A binder for this site on phosphoglycolate phosphatase from Acidobacteriota has to cover a chemically mixed surface. Arginines and acidic side chains, which are costly to strip of water, sit among small patches of nonpolar carbon, mostly on helices and partly on loops. The starting design is a 63-residue minibinder that meets this surface with two helices. The structures here are predictions, and every change in binding is a model's estimate from them, not a measurement.

Target sequence: MTPVRIMLFDLDGTLIDSLTDIATSVNRMLAELDRPAVDESAVARFVGDGVRVLVYRALTATEPAHRPPDDNLHADGLALMRKHYSHQMLAATRLYPGVSETLQHFGNKPKAIVTSKETEFTRTIINHLGIAHHFECVVGGDTIPERKPDPRPVLEAIIQLGGSPDEAVMIGDSENDIAAGSRAGARTCGVTYGFRSAEQLKLAAPDFTIDQFASLTTLFE

Starting binder: MRAFEKFLESVADYLAPVAKHFRNNGGKPPSDEELELIEEQLDNLYDRYVIDLMEEEEEEEAA

Modelled complex:
């Protein structure tokens, strides 16, 4: 087993299965803007770079010529997305199997969330799902200007947890997580059950890959 | 200009492990499916650049 002291987790597609609530909110935004709905698989491809990019992608994909939205339309969509998601985010969102038990198994290790999701939404969800007490800090999409795959969000979490990159593992479901972790000098673990395919993760060259969250207990410590 | 530099760094950082993967995979060329995944990720990085540029302009206007 590989010794690690610090564990860093992505949220969407890693700890929480949030796709249905995100997709419902996107489609409510689109309906208000007289746009056709998108399916959940399309929304999964839009997620991972924060809500501003998510709205940009959804509006581009539903424009007949696939032209990007102008600033006014993007601002309108962003406001609607935030509004609908604030009411929707707790409806269907659940922990992936084994998350609660596995976080408890590593109860003596400093843990943080490093997510592109806005911090207020992140804290609301993890409180509701009963896992907030496992995390000493949250680096959300609005905590610092830099976002994954930039290494700074990972480095920020490591600094707040009082460690160094060689003691840390970044665990996530997308190429952004693997790139951010690797560039920070941390070990990287990809999860295949999230929003990206196993093939997409392989291209990012993670140090470890798991198909269920509980497998962390067989890899580390 | 910060946004454009971040975009270029993102592309380079994404492509480096991709190239290593194919060198280490017996030198086999990518499948059509793998090429589609690479193209999709490059499009995703461009989307991020567009939003990073918008945010950079907002910061300059606020300063």
């Amino acid at each position: 087993m590989t010794p690690v002291r610090i564990m860093l987790f992505d949220l969407d597609g890693t700890l929480i299965d949030s796709l249905t609530d995100i997709a419902t909110s996107v489609n409510r935004m689109l309906a208000e803007l007289d746009r056709p709905a998108v399916d959940e698989s399309a929304v999964a491809r839009f997620v991972g770079d924060g809500v501003r990019v998510l709205v940009y992608r959804a509006l581009t994909a539903t424009e007949p010529a696939h032209r990007p939205p102008d600033d006014n339309l993007h601002a309108d969509g962003l406001a609607l997305m935030r509004k609908h998601y604030s009411h929707q985010m707790l409806a269907a969102t659940r922990l992936y199997p084994g998350v609660s038990e596995t976080l408890q198994h590593f109860g003596n290790k400093p843990k943080a969330i490093v997510t592109s999701k806005e911090t207020e939404f992140t804290r609301t969800i993890i409180n509701h799902l009963g896992i907030a007490h496992h995390f000493e800090c949250v680096v959300g999409g609005d905590t610092i200007p830099e976002r994954k795959p930039d290494p700074r969000p990972v480095l920020e979490a490591i600094i707040q947890l009082g460690g160094s990159p060689d003691e840390a593992v970044m665990i996530g479901d997308s190429e952004n997580d693997i790139a951010a972790g690797s560039r920070a000098g941390a070990r990287t673990c990809g999860v295949t059950y999230g929003f990206r395919s196993a093939e997409q993760l392989k291209l990012a060259a993670p140090d470890f890959t798991i198909d269920q969250f509980a497998s962390l207990t067989t890899l580390f410590e | 200009m910060r946004a454009f530099e971040k975009f270029l760094e993102s592309v380079a950082d994404y492509l480096a492990p991709v190239a290593k993967h194919f060198r280490n995979n017996g030198g086999k060329p990518p499948s059509d499916e793998e090429l589609e995944l690479i193209e999709e990720q490059l499009d995703n990085l461009y989307d991020r650049y567009v939003i990073d540029l918008m945010e950079e302009e907002e910061e300059e206007e606020a300063a």

Each round modifies the running best, initially this starting binder, and is compared with it. Substitutions are always in the binder.

Round 1 tries N44Y in helix 2, where the asparagine rests against target R57 and hydrogen-bonds to it through its backbone. Computed binding goes down. The tyrosine keeps those contacts and adds a hydrogen bond to the backbone of target R45, but binder R48 loses its bond to the backbone of target K148. The larger ring may shift the helix slightly.

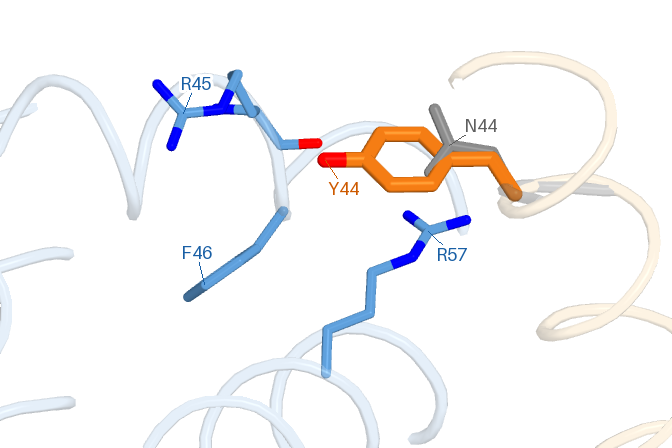
N44Y beside target R45, F46 and R57, with the old side chain in gray, the new one in orange and target residues in blue. Throughout, dashed lines are the polar contacts of just the one model drawn; only those that persist from model to model count as bonds in the text.

Round 2 makes M54Q, further along helix 2, replacing a methionine that lies against target H74. The prediction is essentially unchanged, so M54 stays. Glutamine only grazes target R52, D71 and H74, which suggests that close contact with the histidine is worth little.

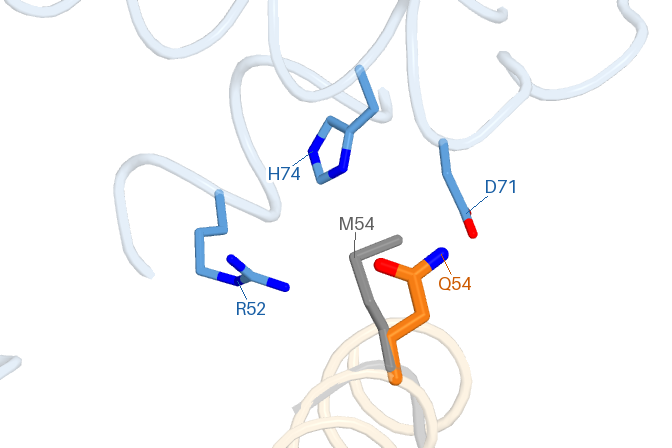
M54Q with target R52, D71 and H74.

Round 3 pairs E34M, at a helix 2 glutamate that skims target L203, with M54N at the H74 contact. The result is a large predicted loss. M34 settles against L203, N54 only brushes target D71, and binder R48 again loses its bond to K148. Asparagine is a poorer helix former than methionine or glutamine, which could matter, but the two effects cannot be separated.

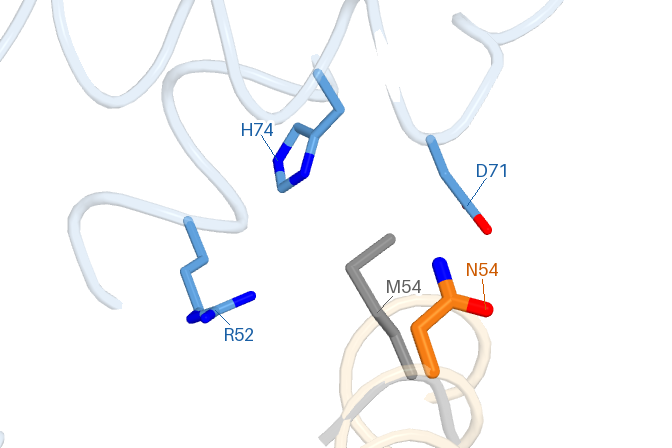
M54N with target R52, D71 and H74.

Round 4 combines I38Y and I51S in helix 2. I38 is at the fringe of target L203, while I51 nestles among target R52, V53, Y56 and H74. Computed binding falls sharply. No reliable pose emerges, so the new contacts are unknown. A small polar serine would plausibly leave that nonpolar patch unfilled, though the bulky tyrosine may contribute.

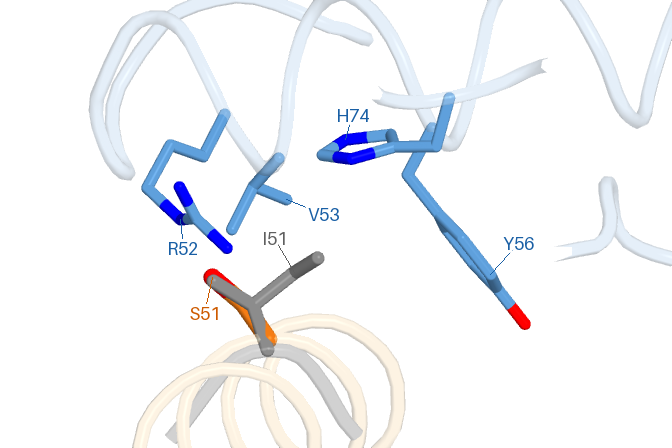
I51S with target R52, V53, Y56 and H74.

Round 5 brings L37F and D52K to helix 2. The leucine lies across target E199, Q200 and L203, and the aspartate is marginally in reach of target R147. This gives a predicted loss. F37 trades E199 for target R196, K52 finds no lasting partner, and binder R48's bond to K148 disappears. Either a poorly fitting ring or added positive charge near R147 could be responsible.

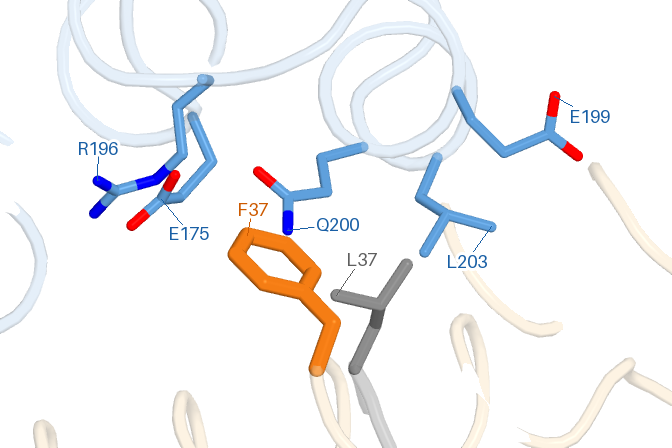
L37F with target E175, R196, E199, Q200 and L203.

Round 6 tests R48M in helix 2. The arginine forms a salt bridge with target D49, hydrogen-bonds to target N176 and the K148 backbone, and leans on target P149. Computed binding goes up a great deal, and this becomes the running best. Methionine fits against target D49, R147 and P149, while binder E40 and Q41 gain hydrogen bonds to target Q200 and N176, respectively. Arginine's polar contacts probably did not repay the cost of burying its charge near R147 and K148, whereas methionine fills the space without one.

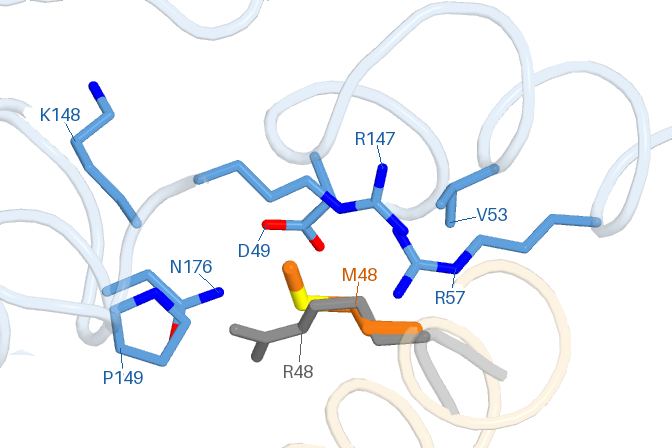
R48M with target D49, V53, R57, R147, K148, P149 and N176.

Round 7 changes helix 2 with L45F and V50A, whose original side chains touch target P149 and Y56, respectively. The pair brings a predicted loss. F45 only skims P149 and N176, and A50 still meets Y56 but has less surface to offer. Looser packing at either position may explain it.

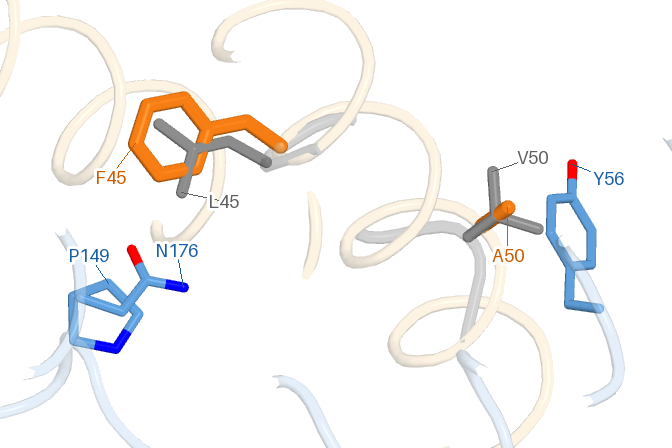
L45F and V50A with target Y56, P149 and N176.

Round 8 joins S10K in helix 1 to I38L in helix 2. The serine lightly touches target P149 and R183, as the isoleucine does target L203. Computed binding drops. K10 and L38 make closer contact with P149 and L203, respectively, but binder M48 leaves P149, binder V18 leaves L203, and the E40 hydrogen bond breaks. Binder E9 and D13 also approach target D150, so charge repulsion may add to the cost.

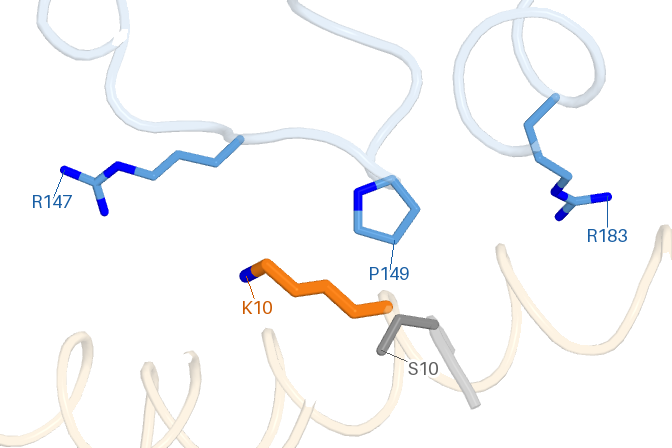
S10K with target R147, P149 and R183.

Round 9 introduces D13L and Q41R. D13, in helix 1, forms a salt bridge with target R183, while Q41, in helix 2, touches target E175 and hydrogen-bonds to N176. The outcome is a predicted loss. L13 stays against R183 without the bridge, R41 keeps the glutamine's partners, and binder L45 loses target P149. The long, charged arginine may fit poorly, but neither substitution is tested alone.

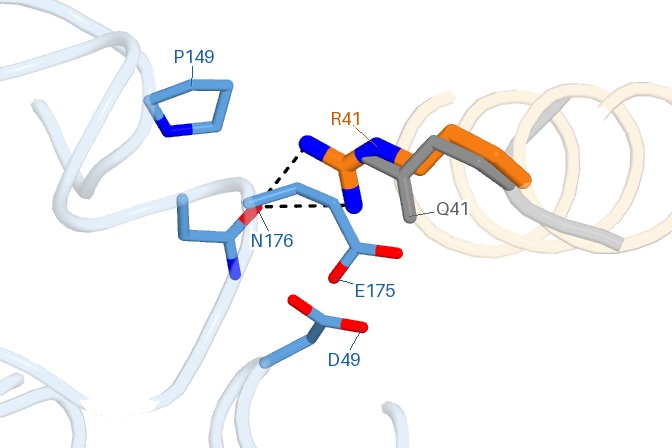
Q41R with target D49, P149, E175 and N176.

Round 10 is H21Y, at a helix 1 histidine resting on target L203. Computed binding holds level, and H21 is retained. Tyrosine covers the same leucine while binder E40 loses its hydrogen bond, so either ring seems adequate.

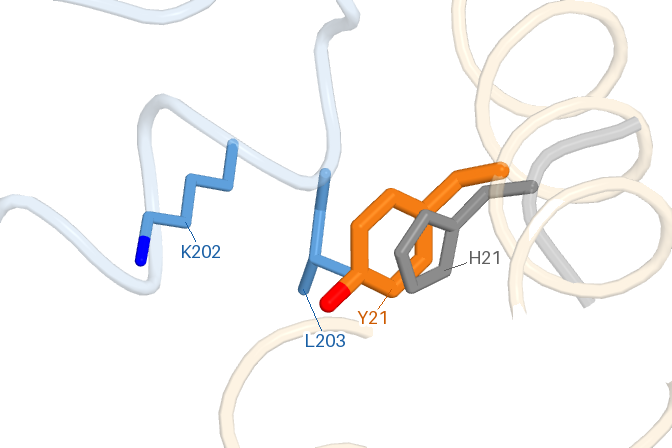
H21Y with target K202 and L203.

Round 11 applies S10N and D13F in helix 1, altering the serine near target P149 and the aspartate bridged to target R183. A predicted gain carries both into the running best. N10 lies against P149 and hydrogen-bonds to R183, and F13 rests on that arginine. Asparagine may replace the lost polar partner while the ring covers the arginine's surface, though the credit belongs to the pair.

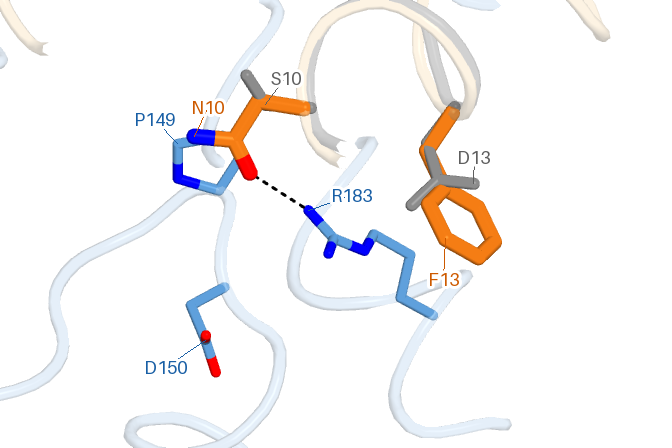
S10N and D13F with target P149, D150 and R183.

Round 12 trims the side chain among target R52, V53, Y56 and H74 with I51V. There is no clear predicted change, and isoleucine stays. Valine holds all but H74. Elsewhere, binder F13 gains target P149 and D150, while N10 loses its hydrogen bond and M48 slips off P149. A smaller branched, nonpolar residue apparently suffices at 51.

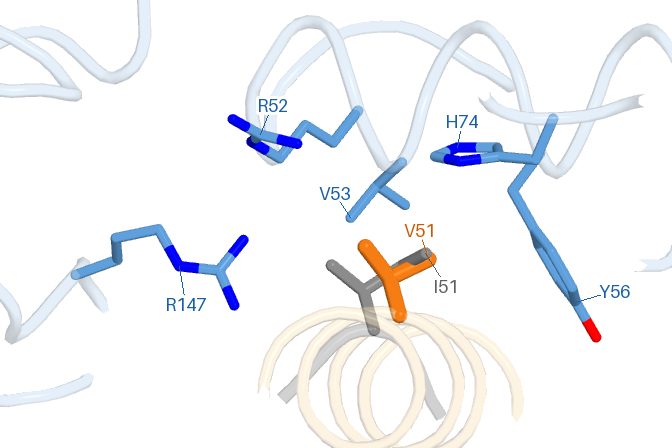
I51V with target R52, V53, Y56, H74 and R147.

Round 13 takes N44E and V50W, at the helix 2 contacts with target R57 and Y56, respectively. Computed binding goes down. E44 gains a salt bridge to target R196 but sits near the acidic target D49 and E175, and W50 extends from Y56 to target P68. Repulsion or extra bulk may outweigh the added contacts.

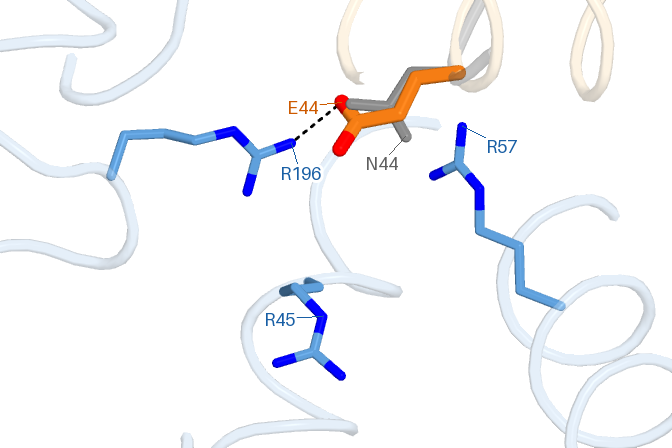
N44E with target R45, R57 and R196.

Round 14 examines P17I, at a helix 1 proline in faint contact with target L203, A204 and A205. Predicted binding hardly moves, so the substitution is set aside. I17 meets A204 and binder F13 reaches target A179 and S182, but binder V18 loses L203 and E40 its hydrogen bond. These changes may cancel.

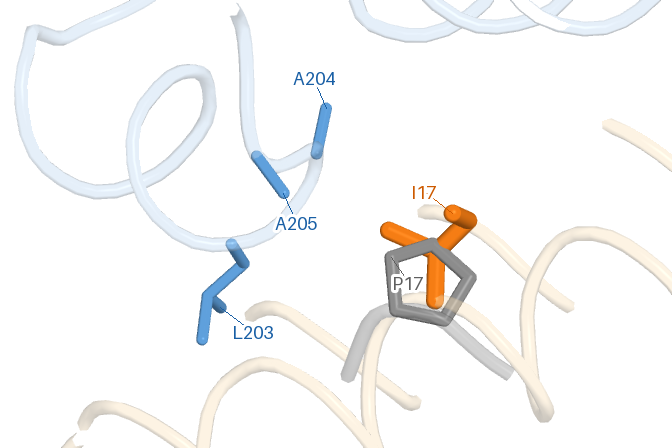
P17I with target L203, A204 and A205.

Round 15 couples F13A with E34K, replacing the ring on target R183 and the glutamate at the edge of target L203. Computed binding is about the same, and neither is kept. A13 still touches R183, and K34 remains peripheral. Unless the effects offset each other, the ring is dispensable, hinting that N10 or removal of the aspartate mattered more in round 11.

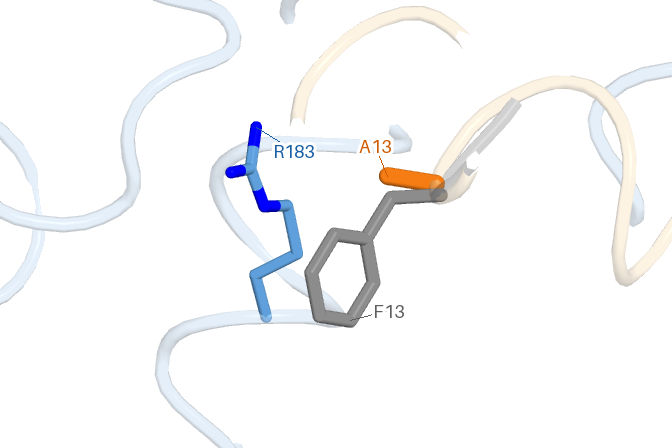
F13A with target R183.

Round 16 makes P17A and Q41H, at the proline near target A204 and the glutamine contacting target E175 and N176. Computed binding rises, and both join the running best. H41 keeps the glutamine's partners and A17 sits against A204. Binder V18 gains a backbone-to-backbone hydrogen bond with target L203 and F13 reaches target A179 and S182, although E40 and L45 lose contacts. Alanine may let helix 1 seat more closely than proline or the bulkier isoleucine does, but the histidine could equally contribute.

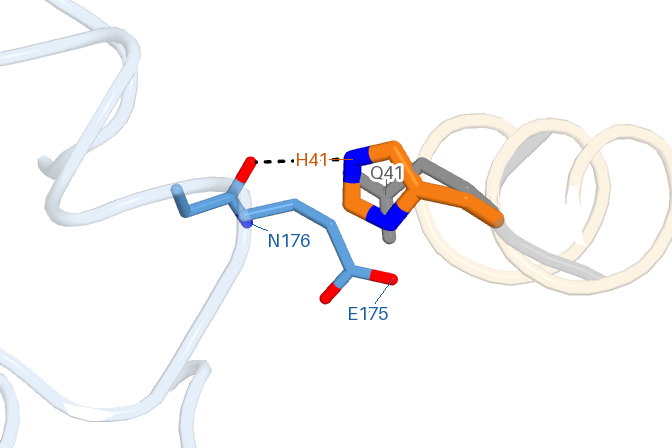
Q41H with target E175 and N176.

That design is the overall best. It carries S10N, D13F, P17A, Q41H and R48M, with a confidently modelled interface and a large predicted gain over the start.

Final binder: MRAFEKFLENVAFYLAAVAKHFRNNGGKPPSDEELELIEEHLDNLYDMYVIDLMEEEEEEEAA

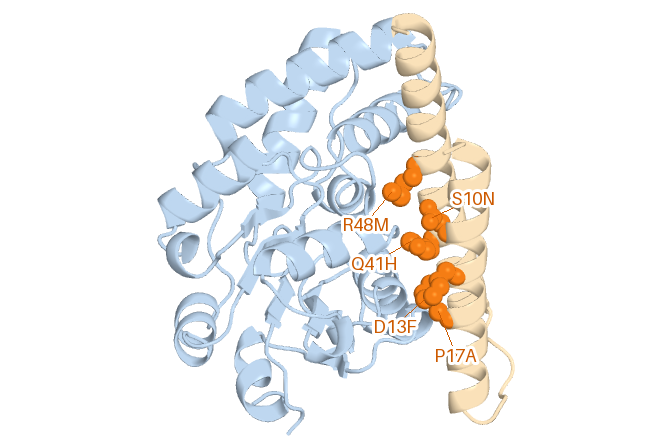
The final complex, with the target in pale blue, the binder in pale orange and side chains that differ from the start as orange spheres.

The predictions most clearly favor methionine over arginine at binder position 48, against target D49 and P149. They also support a branched nonpolar residue at 51, on target V53 and Y56. Around these, the best design retains salt bridges from binder D47, E55 and E58 to target R57, R52 and R147, although these were never varied. Binder L37, I38, H21 and F22 gather around target L203.

On evidence from paired substitutions, the predictions favor neutral hydrogen-bonding side chains at binder 10 and 41, facing target R183 and N176, an uncharged residue at 13, and a small one at 17. Positions 21 and 54 tolerate some variation. They disfavor tyrosine at 44 and, less certainly, acid at 44, serine at 51, positive charge at 10 or 41, and large rings at 37, 38, 45 or 50. Across this site, an extra contact or salt bridge is no guarantee of better computed binding.